# Side-chain changes in a minibinder against riboflavin kinase

A protein surface made of prolines, small hydrophobic side chains and exposed backbone, with acidic residues at its margins, poses a mixed chemical problem. A binder has to cover the nonpolar parts while accommodating the polar groups among them. The site considered here, formed by helices and loops of riboflavin kinase from Betaproteobacteria, is such a surface. The binder is a 73-residue miniprotein that meets it with a β-sheet and the adjoining loops.

Target sequence: MTPLAMPVEGTVTFGLGEGAGFASLPWLVEQIVAKLGYVPYPGTLNLLMHGENWRLARESMAGATGVAIEPATGFCRAKCFGAELAGGLLATAVVPEVDGYPADKLELLAAVSVRDSLGLHDGDPLRLTLAVV

Starting binder sequence: MKYEWKKVAEGAYLAEVENEKGEKRLALMVVVKGKLYVAVYKKNPSKAYSETVKEEEIDEVKEKHLKKALKEV

Computed backbone of the complex, before any changes:
């Protein structure tokens, strides 16, 4: 099945220096390594998404298979999609399957700090292409 | 030199480390289901290693992979 390439745009949201959080949880790390082949940088890049392209991508991802992440107790199931950022930087979009997850939020995992690699600050625009499968 | 590892979750630890040139890097150690993951991050590139370990081997294997990753980033 050929992934659908969906260009989207968002704004980098403030990421506090509050430890590794979700990205360093061992049950998540194990699955990202096994299923996607990298050890995630211990932090996510969070985006506030906007625009018609995001709305379409969100609908497409909701109906798509993606790469399933099985949760540990106390967490919801999620699915992952490939993302390509500036300069060919590869990331993984993580979409929790839970009611009440904000419609305009997107979290990215990567093998590097995306923020540092792209020189991003809170409030910066960021364009990326999602690979929806 | 012994790094100060900060526990950030059960089985997950972070440390600020230095390569041989004295440059600061972020290191992650994760232990889950008898497997140890060690990663060292730079903006780009980063290096990561994994190995199945017994609990008593964790410190030795961690140091092995940390040294190896630091030479490469």
């Amino acid at each position: 099945m050929t992934p659908l390439a969906m260009p989207v745009e968002g704004t980098v949201t403030f990421g506090l220096g509050e430890g590794a959080g979700f990205a360093s949880l061992p049950w998540l790390v194990e699955q990202i390594v096994a299923k996607l082949g990298y050890v995630p940088y211990p932090g996510t890049l969070n985006l506030l998404m906007h625009g018609e392209n995001w709305r379409l991508a969100r609908e497409s991802m909701a109906g798509a298979t993606g790469v399933a992440i099985e949760p540990a107790t106390g967490f919801c199931r999620a699915k992952c999609f490939g993302a390509e950022l500036a300069g060919g930087l590869l990331a993984t979009a993580v979409v929790p399957e839970v009611d009440g997850y904000p419609a305009d939020k997107l979290e990215l995992l990567a093998a590097v700090s995306v923020r540092d690699s792209l020189g991003l600050h809170d409030g910066d625009p960021l364009r990326l292409t999602l690979a929806v499968v | 030199m012994k790094y100060e590892w900060k526990k950030v979750a059960e089985g997950a630890y972070l440390a600020e480390v230095e390569n041989e040139k004295g440059e600061k890097r972020l290191a992650l150690m994760v232990v889950v289901k008898g497997k140890l993951y060690v990663a060292v991050y730079k903006k780009n590139p980063s290096k990561a290693y994994s190995e199945t370990v017994k609990e008593e081997e964790i410190d030795e294997v961690k140091e092995k992979h940390l040294k190896k990753a630091l030479k490469e980033v």

All structures and binding effects described here come from computation, and none is measured. Each trial modifies the baseline, meaning the best design up to that point, and is compared with it.

## The sheet face and the binder's periphery

Trial 1 makes the change L26→I in the binder's third strand, where the leucine rests against target Y41 and P42. The predicted outcome is a loss of affinity, and the baseline stays as it is. The variant has no reliably modelled placement on the target. Isoleucine matches leucine in size and hydrophobicity but branches closer to the backbone, so the shape of the side chain probably matters against these two rings.

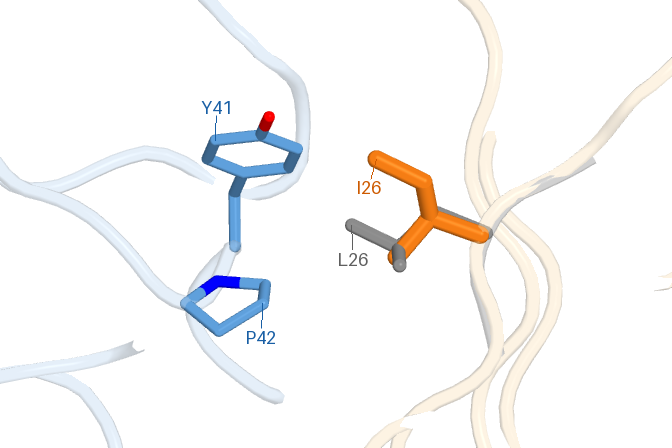
Binder change L26→I beside target Y41 and P42, with the old side chain in gray, the new one in orange and target residues in blue. These views use one predicted model apiece and draw its polar contacts as dashes; a bond that most other predictions lack is treated as absent in the text.

Trial 2 introduces K62→M in the binder's helix, where the lysine makes no persistent contact with the target. Per the model, binding moves neither appreciably up nor down, and the change is not adopted. The methionine also stays clear of the target, so exchanging a charged side chain for a nonpolar one here adds nothing directly to the interface.

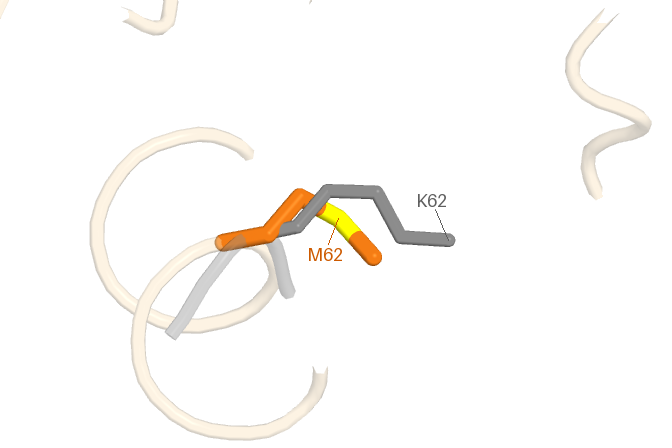
Binder change K62→M, with no target residue near enough to be drawn.

Trial 3 combines G11→M/P45→G. Binder G11 lies in a loop and grazes target P26, while binder P45, in the fifth strand, has no lasting target contact. As a result of the pair, a large amount of predicted affinity is gained, and this design becomes the baseline. M11 still only grazes target P26, and G45 now brushes target V112. Such light contacts hardly explain the gain. Replacing a rigid proline with glycine may let the backbone settle against the target more easily, but this trial alone cannot separate the two changes.

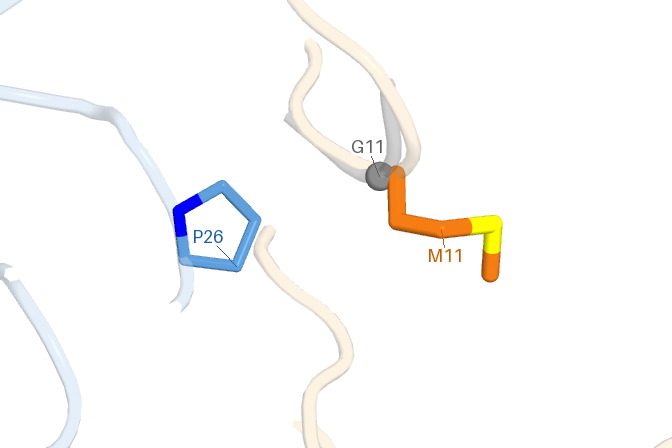
Binder change G11→M beside target P26.

## The loop and strand facing target P26 and E30

Trial 4 tests K33→E. This binder loop lysine lies against target E30 and forms a salt bridge with it. Predicted binding after the change is much weaker, and the lysine is retained. No dependable arrangement of the complex emerges. The likely reason is electrostatic: glutamate removes the favorable pairing and brings a second negative charge toward the target's carboxylate.

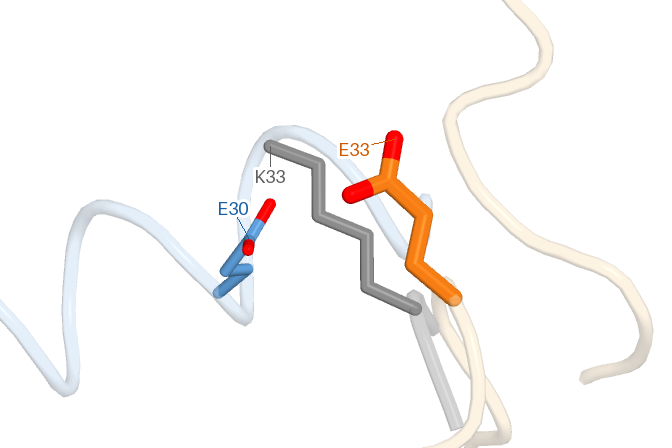
Binder change K33→E near target E30, with the variant superimposed on the baseline pose.

Trial 5 replaces the same lysine, the partner of target E30, through K33→M. With this change the binder's predicted affinity falls steeply, so the baseline stands. The position of the binder is again uncertain. Methionine keeps a long, flexible chain and introduces no repulsion, but it cannot form a salt bridge. Taken with the glutamate result, this suggests that the lysine's positive charge is important and that its aliphatic stem is not enough.

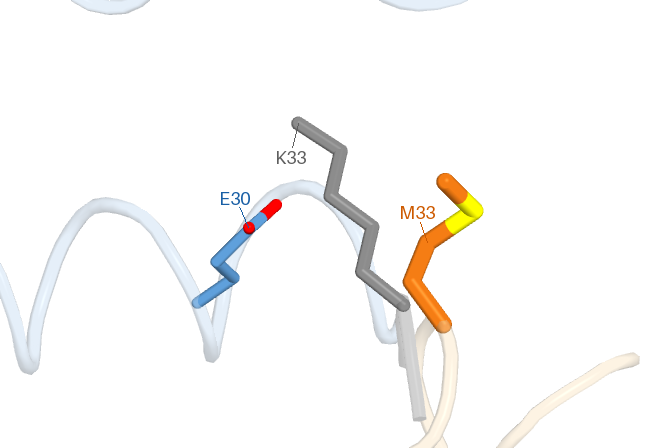
Binder change K33→M near target E30, overlaid on the baseline pose.

Trial 6 makes V31→L in the binder's third strand, at a valine that has only marginal contact with target P26. For the binder carrying the leucine, the modelled association is strongly disfavored relative to the baseline, and the change is dropped. The model cannot place this variant with confidence, and the valine's slight contact does not explain why. Since side chains alternate faces along a strand, position 31 probably points away from its target-facing neighbors V30 and V32. A larger residue there might disturb the binder's own packing.

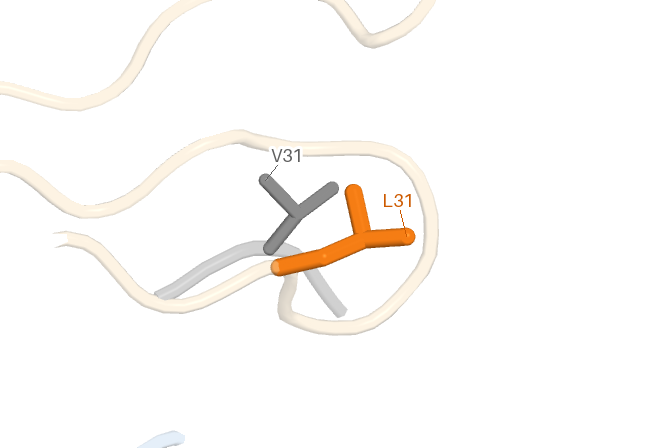
Binder change V31→L on the baseline pose, with no target residue close enough to be drawn.

## The binder's helix and the contacts at target V29 and S117

Trial 7 returns to K62→M, now in a binder that carries M11 and G45. The helix lysine still has no stable contact with the target. The predicted outcome is a large gain of affinity, and M62 enters the baseline. The methionine makes no stable contact either, so the interface offers no explanation. An indirect effect on the binder's fold is possible. Because the same change is about neutral in trial 2, any benefit appears to depend on the rest of the sequence, or may partly reflect variability in the prediction.

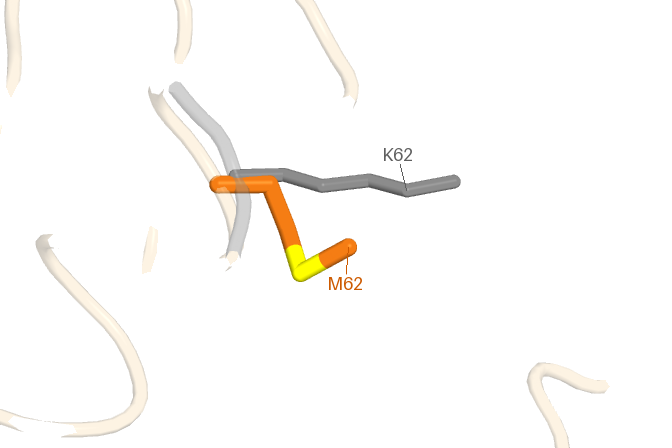
Binder change K62→M, which has no target residue within drawing range.

Trial 8 introduces V30→Y in the binder's third strand, where the valine fits against target P26 and V29. Per the model, binding moves sharply downward, and the valine stays. The variant finds no well-defined binding position. A tyrosine ring is probably too large for the space between the sheet and the target helix, and it could hold the neighboring contacts apart.

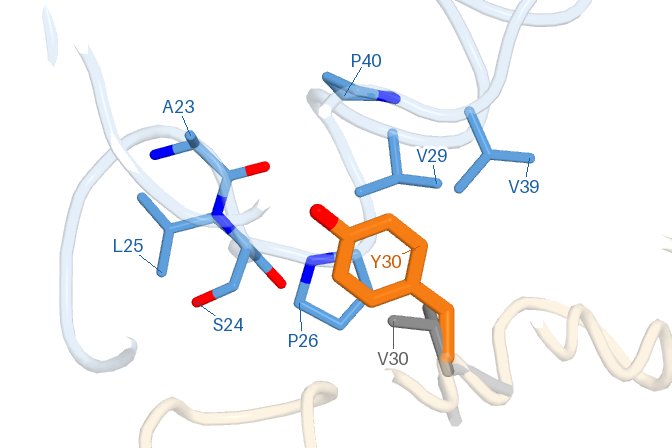
Binder change V30→Y laid onto the baseline pose, among target residues including S24, L25, P26, V29 and V39.

Trial 9 tests N44→D in a binder loop. In the current baseline this asparagine hydrogen-bonds to target S117. As a result of the change, much of the predicted affinity is lost, and the baseline is kept. The resulting complex is too uncertain for contacts to be assigned. Aspartate has nearly the shape of asparagine, but it lacks the amide donor and would carry a negative charge near target D116. Either difference could account for the loss.

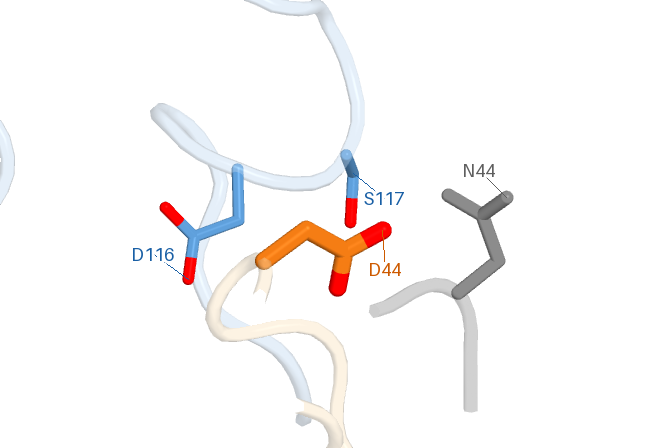
Binder change N44→D near target D116 and S117, superimposed on the baseline pose.

## The target's 39–42 loop and the adjacent helix

Trial 10 combines K33→R/Y41→S. Binder K33 supplies the salt bridge to target E30. Binder Y41, in the fourth strand, hydrogen-bonds to the backbone of target V39 and P40 and packs against target P40, Y41, P42 and A111. Predicted binding after the two changes is far weaker, and neither is carried forward. No credible docked arrangement remains. Serine can neither fill the ring's space nor extend a hydroxyl as far, which makes it a plausible cause. Arginine keeps the positive charge but alters its geometry, however, and the loss cannot be assigned to either change alone.

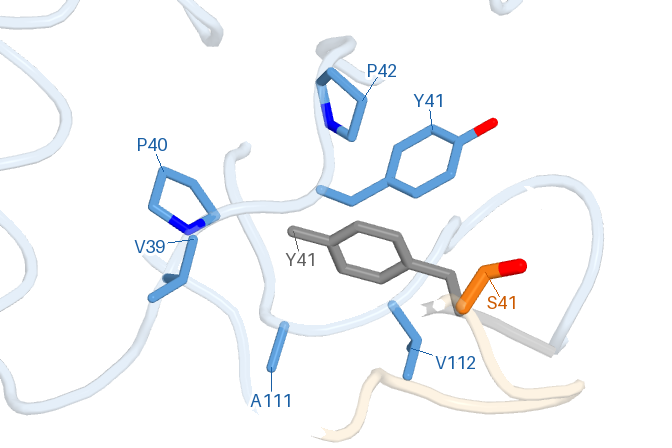
Binder change Y41→S on the baseline pose, beside target V39, P40, Y41, P42, A111 and V112.

Trial 11 makes L14→K in the binder's second strand, where the leucine covers target G19 and P42. With lysine here, the binder's predicted affinity drops a long way, and the baseline is unchanged. The model settles on no trustworthy pose. Glycine and proline offer no charged side chain to pair with an ammonium group, and the nearby target E18 apparently does not compensate for the loss of a nonpolar contact.

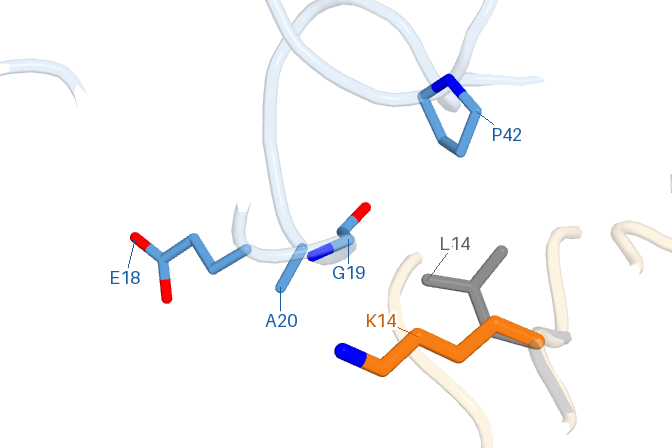
Binder change L14→K overlaid on the baseline pose, near target E18, G19, A20 and P42.

Trial 12 introduces V30→I at the binder valine that meets target P26 and V29. For this binder, the computed association is heavily disfavored relative to the baseline, so V30 remains. Its placement on the target is unresolved. Isoleucine preserves the branching and nonpolar character of valine and adds just one carbon. Since both it and tyrosine fare badly, the simplest inference is that this position has very little room to spare.

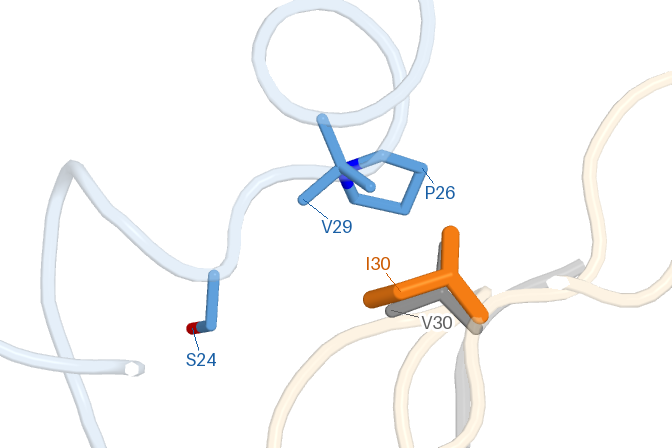
Binder change V30→I near target S24, P26 and V29, shown on the baseline pose.

Trial 13 pairs L28→M/Y41→F. Binder L28, in the third strand, lightly touches target S24, V39, P40 and P42, while binder Y41 both packs on the target loop and hydrogen-bonds to its backbone. The predicted outcome is a loss of affinity, and the pair is set aside. M28 packs on target L25, V39 and P42. F41 keeps the ring contacts with target P40, Y41, P42 and A111 but, having no hydroxyl, gives up the hydrogen bonds.

The binder also shifts. Its V8 reaches target L25, its A9 packs on target E30, and its E10 forms a backbone hydrogen bond to that same glutamate. Meanwhile binder A12 and V30 lose their packing on target P26, and binder L26 loses target P42. The new contacts seem not to repay the lost ones, although the shift could stem from the missing hydroxyl, the longer methionine or both.

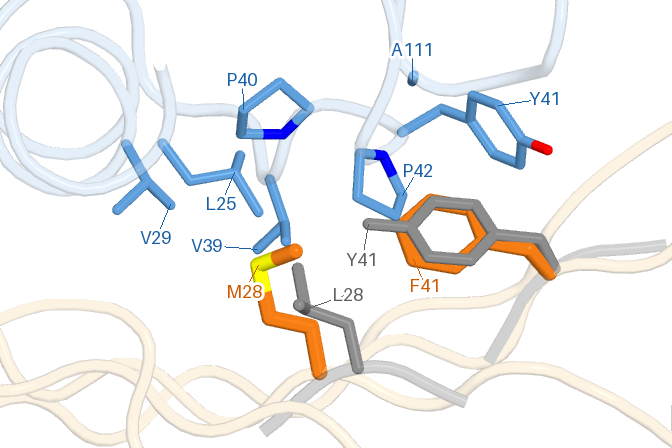
Binder changes L28→M/Y41→F among target L25, V29, V39, P40, Y41, P42 and A111.

Trial 14 tests L14→E, replacing the binder leucine that lies over target G19 and P42. Per the model, binding moves far downward, and the leucine is kept. Once more the complex has no reliable geometry. With both lysine and glutamate disfavored, the sign of the charge is unlikely to be the issue. This patch more probably needs a nonpolar cover, which spares the cost of stripping water from a charged group.

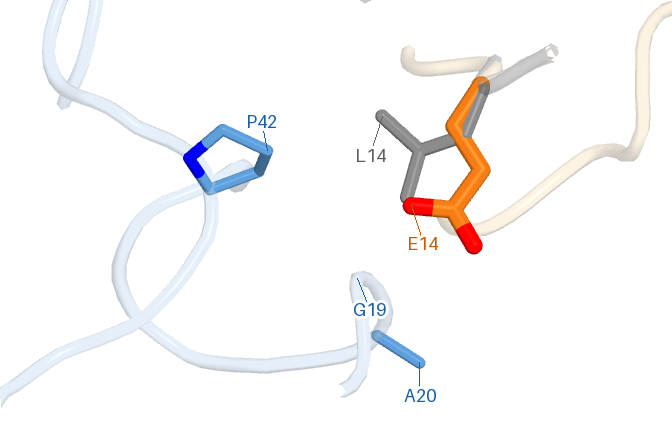
Binder change L14→E near target G19, A20 and P42, laid onto the baseline pose.

## Light contacts around target S24 and P26

Trial 15 makes M11→G, restoring the starting residue in the binder loop where methionine skims target P26. As a result, predicted affinity is gained, and this design becomes the baseline. Glycine touches target P26 just as lightly, so the contacts do not explain the improvement, though glycine may suit the loop's backbone better. The reversion also points to P45→G as the likely source of the gain in trial 3, with the caveat that M62 is now present.

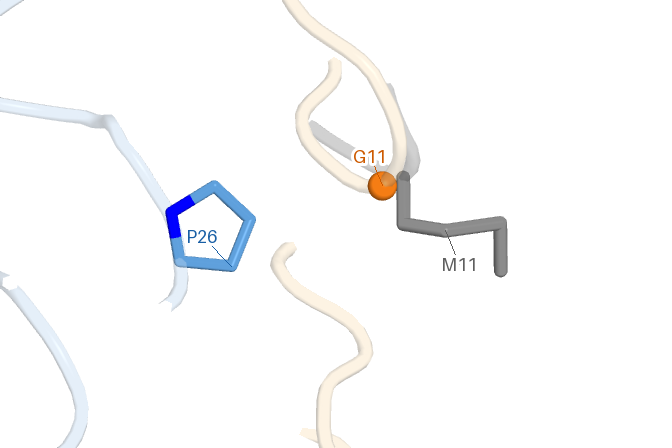
Binder change M11→G beside target P26.

Trial 16 introduces E10→H in the same binder loop, at a glutamate that makes only glancing contact with target P26. Predicted binding after the change is much weaker, and E10 is retained. The variant cannot be docked with any certainty. So slight a contact does not account for the loss, which may instead involve the loop's conformation or the binder's charge distribution.

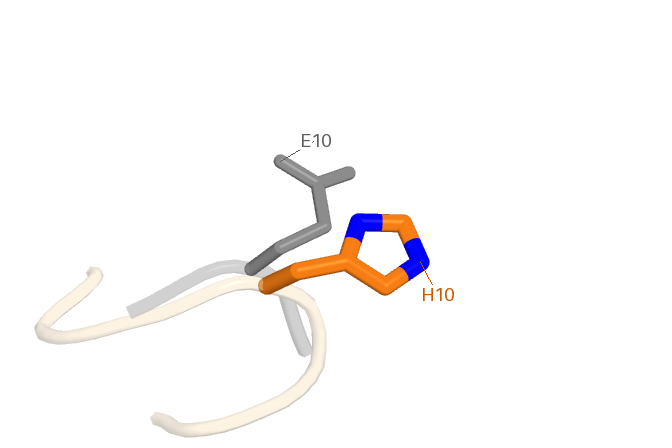
Binder change E10→H superimposed on the baseline pose, with no target residue near enough to appear.

Trial 17 makes L28→S in the binder's third strand, where the leucine now brushes target S24, V39 and P40. With serine here, the binder's predicted affinity declines, and the change is not adopted. S28 has no consistent target contact. Binder K43 gains a backbone-to-backbone hydrogen bond with target S117, and binder N44 packs on that serine. However, binder A39 loses its packing on target V39, and binder Y41 loses both its hydrogen bond to the V39 backbone and its packing on target P40. The leucine therefore appears to support its neighbors' contacts despite making few of its own.

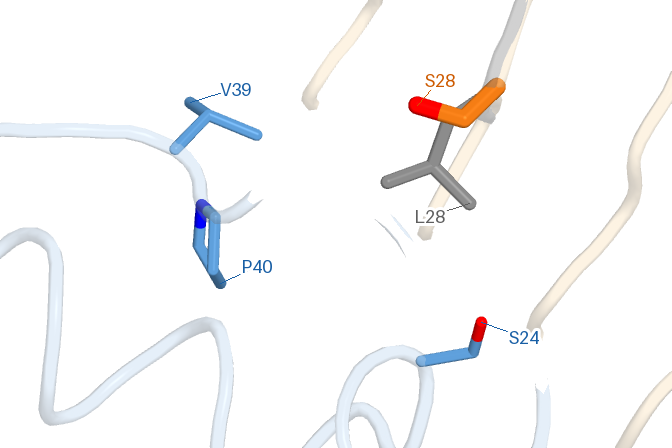
Binder change L28→S near target S24, V39 and P40.

## The resulting design and the preferences of the site

The best design overall is the one from trial 15, which differs from the start by P45→G/K62→M. It is predicted to bind far better than the starting design, with a confidently modelled interface. Its main contacts are almost the same as at the start, so the improvement is probably indirect.

Final binder sequence: MKYEWKKVAEGAYLAEVENEKGEKRLALMVVVKGKLYVAVYKKNGSKAYSETVKEEEIDEVMEKHLKKALKEV

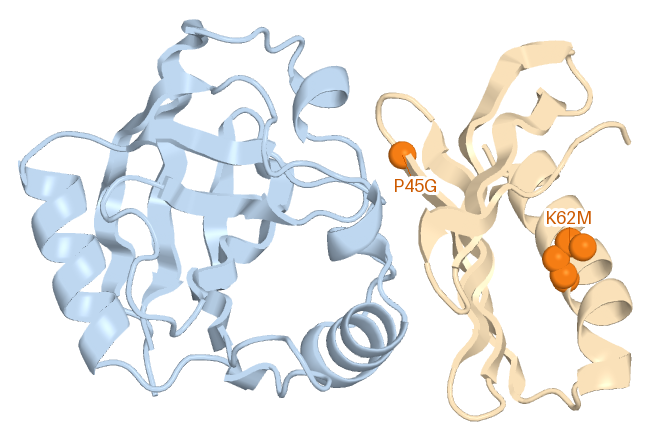
The whole final complex, with the target in pale blue, the binder in pale orange and the side chains that differ from the start as orange spheres.

The predictions favor a closely fitted nonpolar sheet face with specific polar contacts around it. Over target P42 they favor leucine at binder positions 14 and 26, and against target P26 and V29 they favor valine at 30. Leucine at 28 seems to help seat the sheet. Binder Y41 offers the target's 39–42 loop both a ring and a hydroxyl, although it is only ever changed alongside another residue. At the margins, the predictions favor lysine at 33 opposite target E30 and asparagine over aspartate at 44, near target D116 and S117. Binder A12, V32, Y37, A39, K43 and S46, together with A48, complete the interface but are untested.

Outside the main contacts, the predictions favor glycine at binder positions 11 and 45, the original E10 and V31, and, in this sequence context, methionine at 62. They argue against a charge at 14, earlier branching at 26, a small polar residue at 28, any added bulk at 30, loss of the positive charge at 33, and acidic side chains facing target E30 or D116.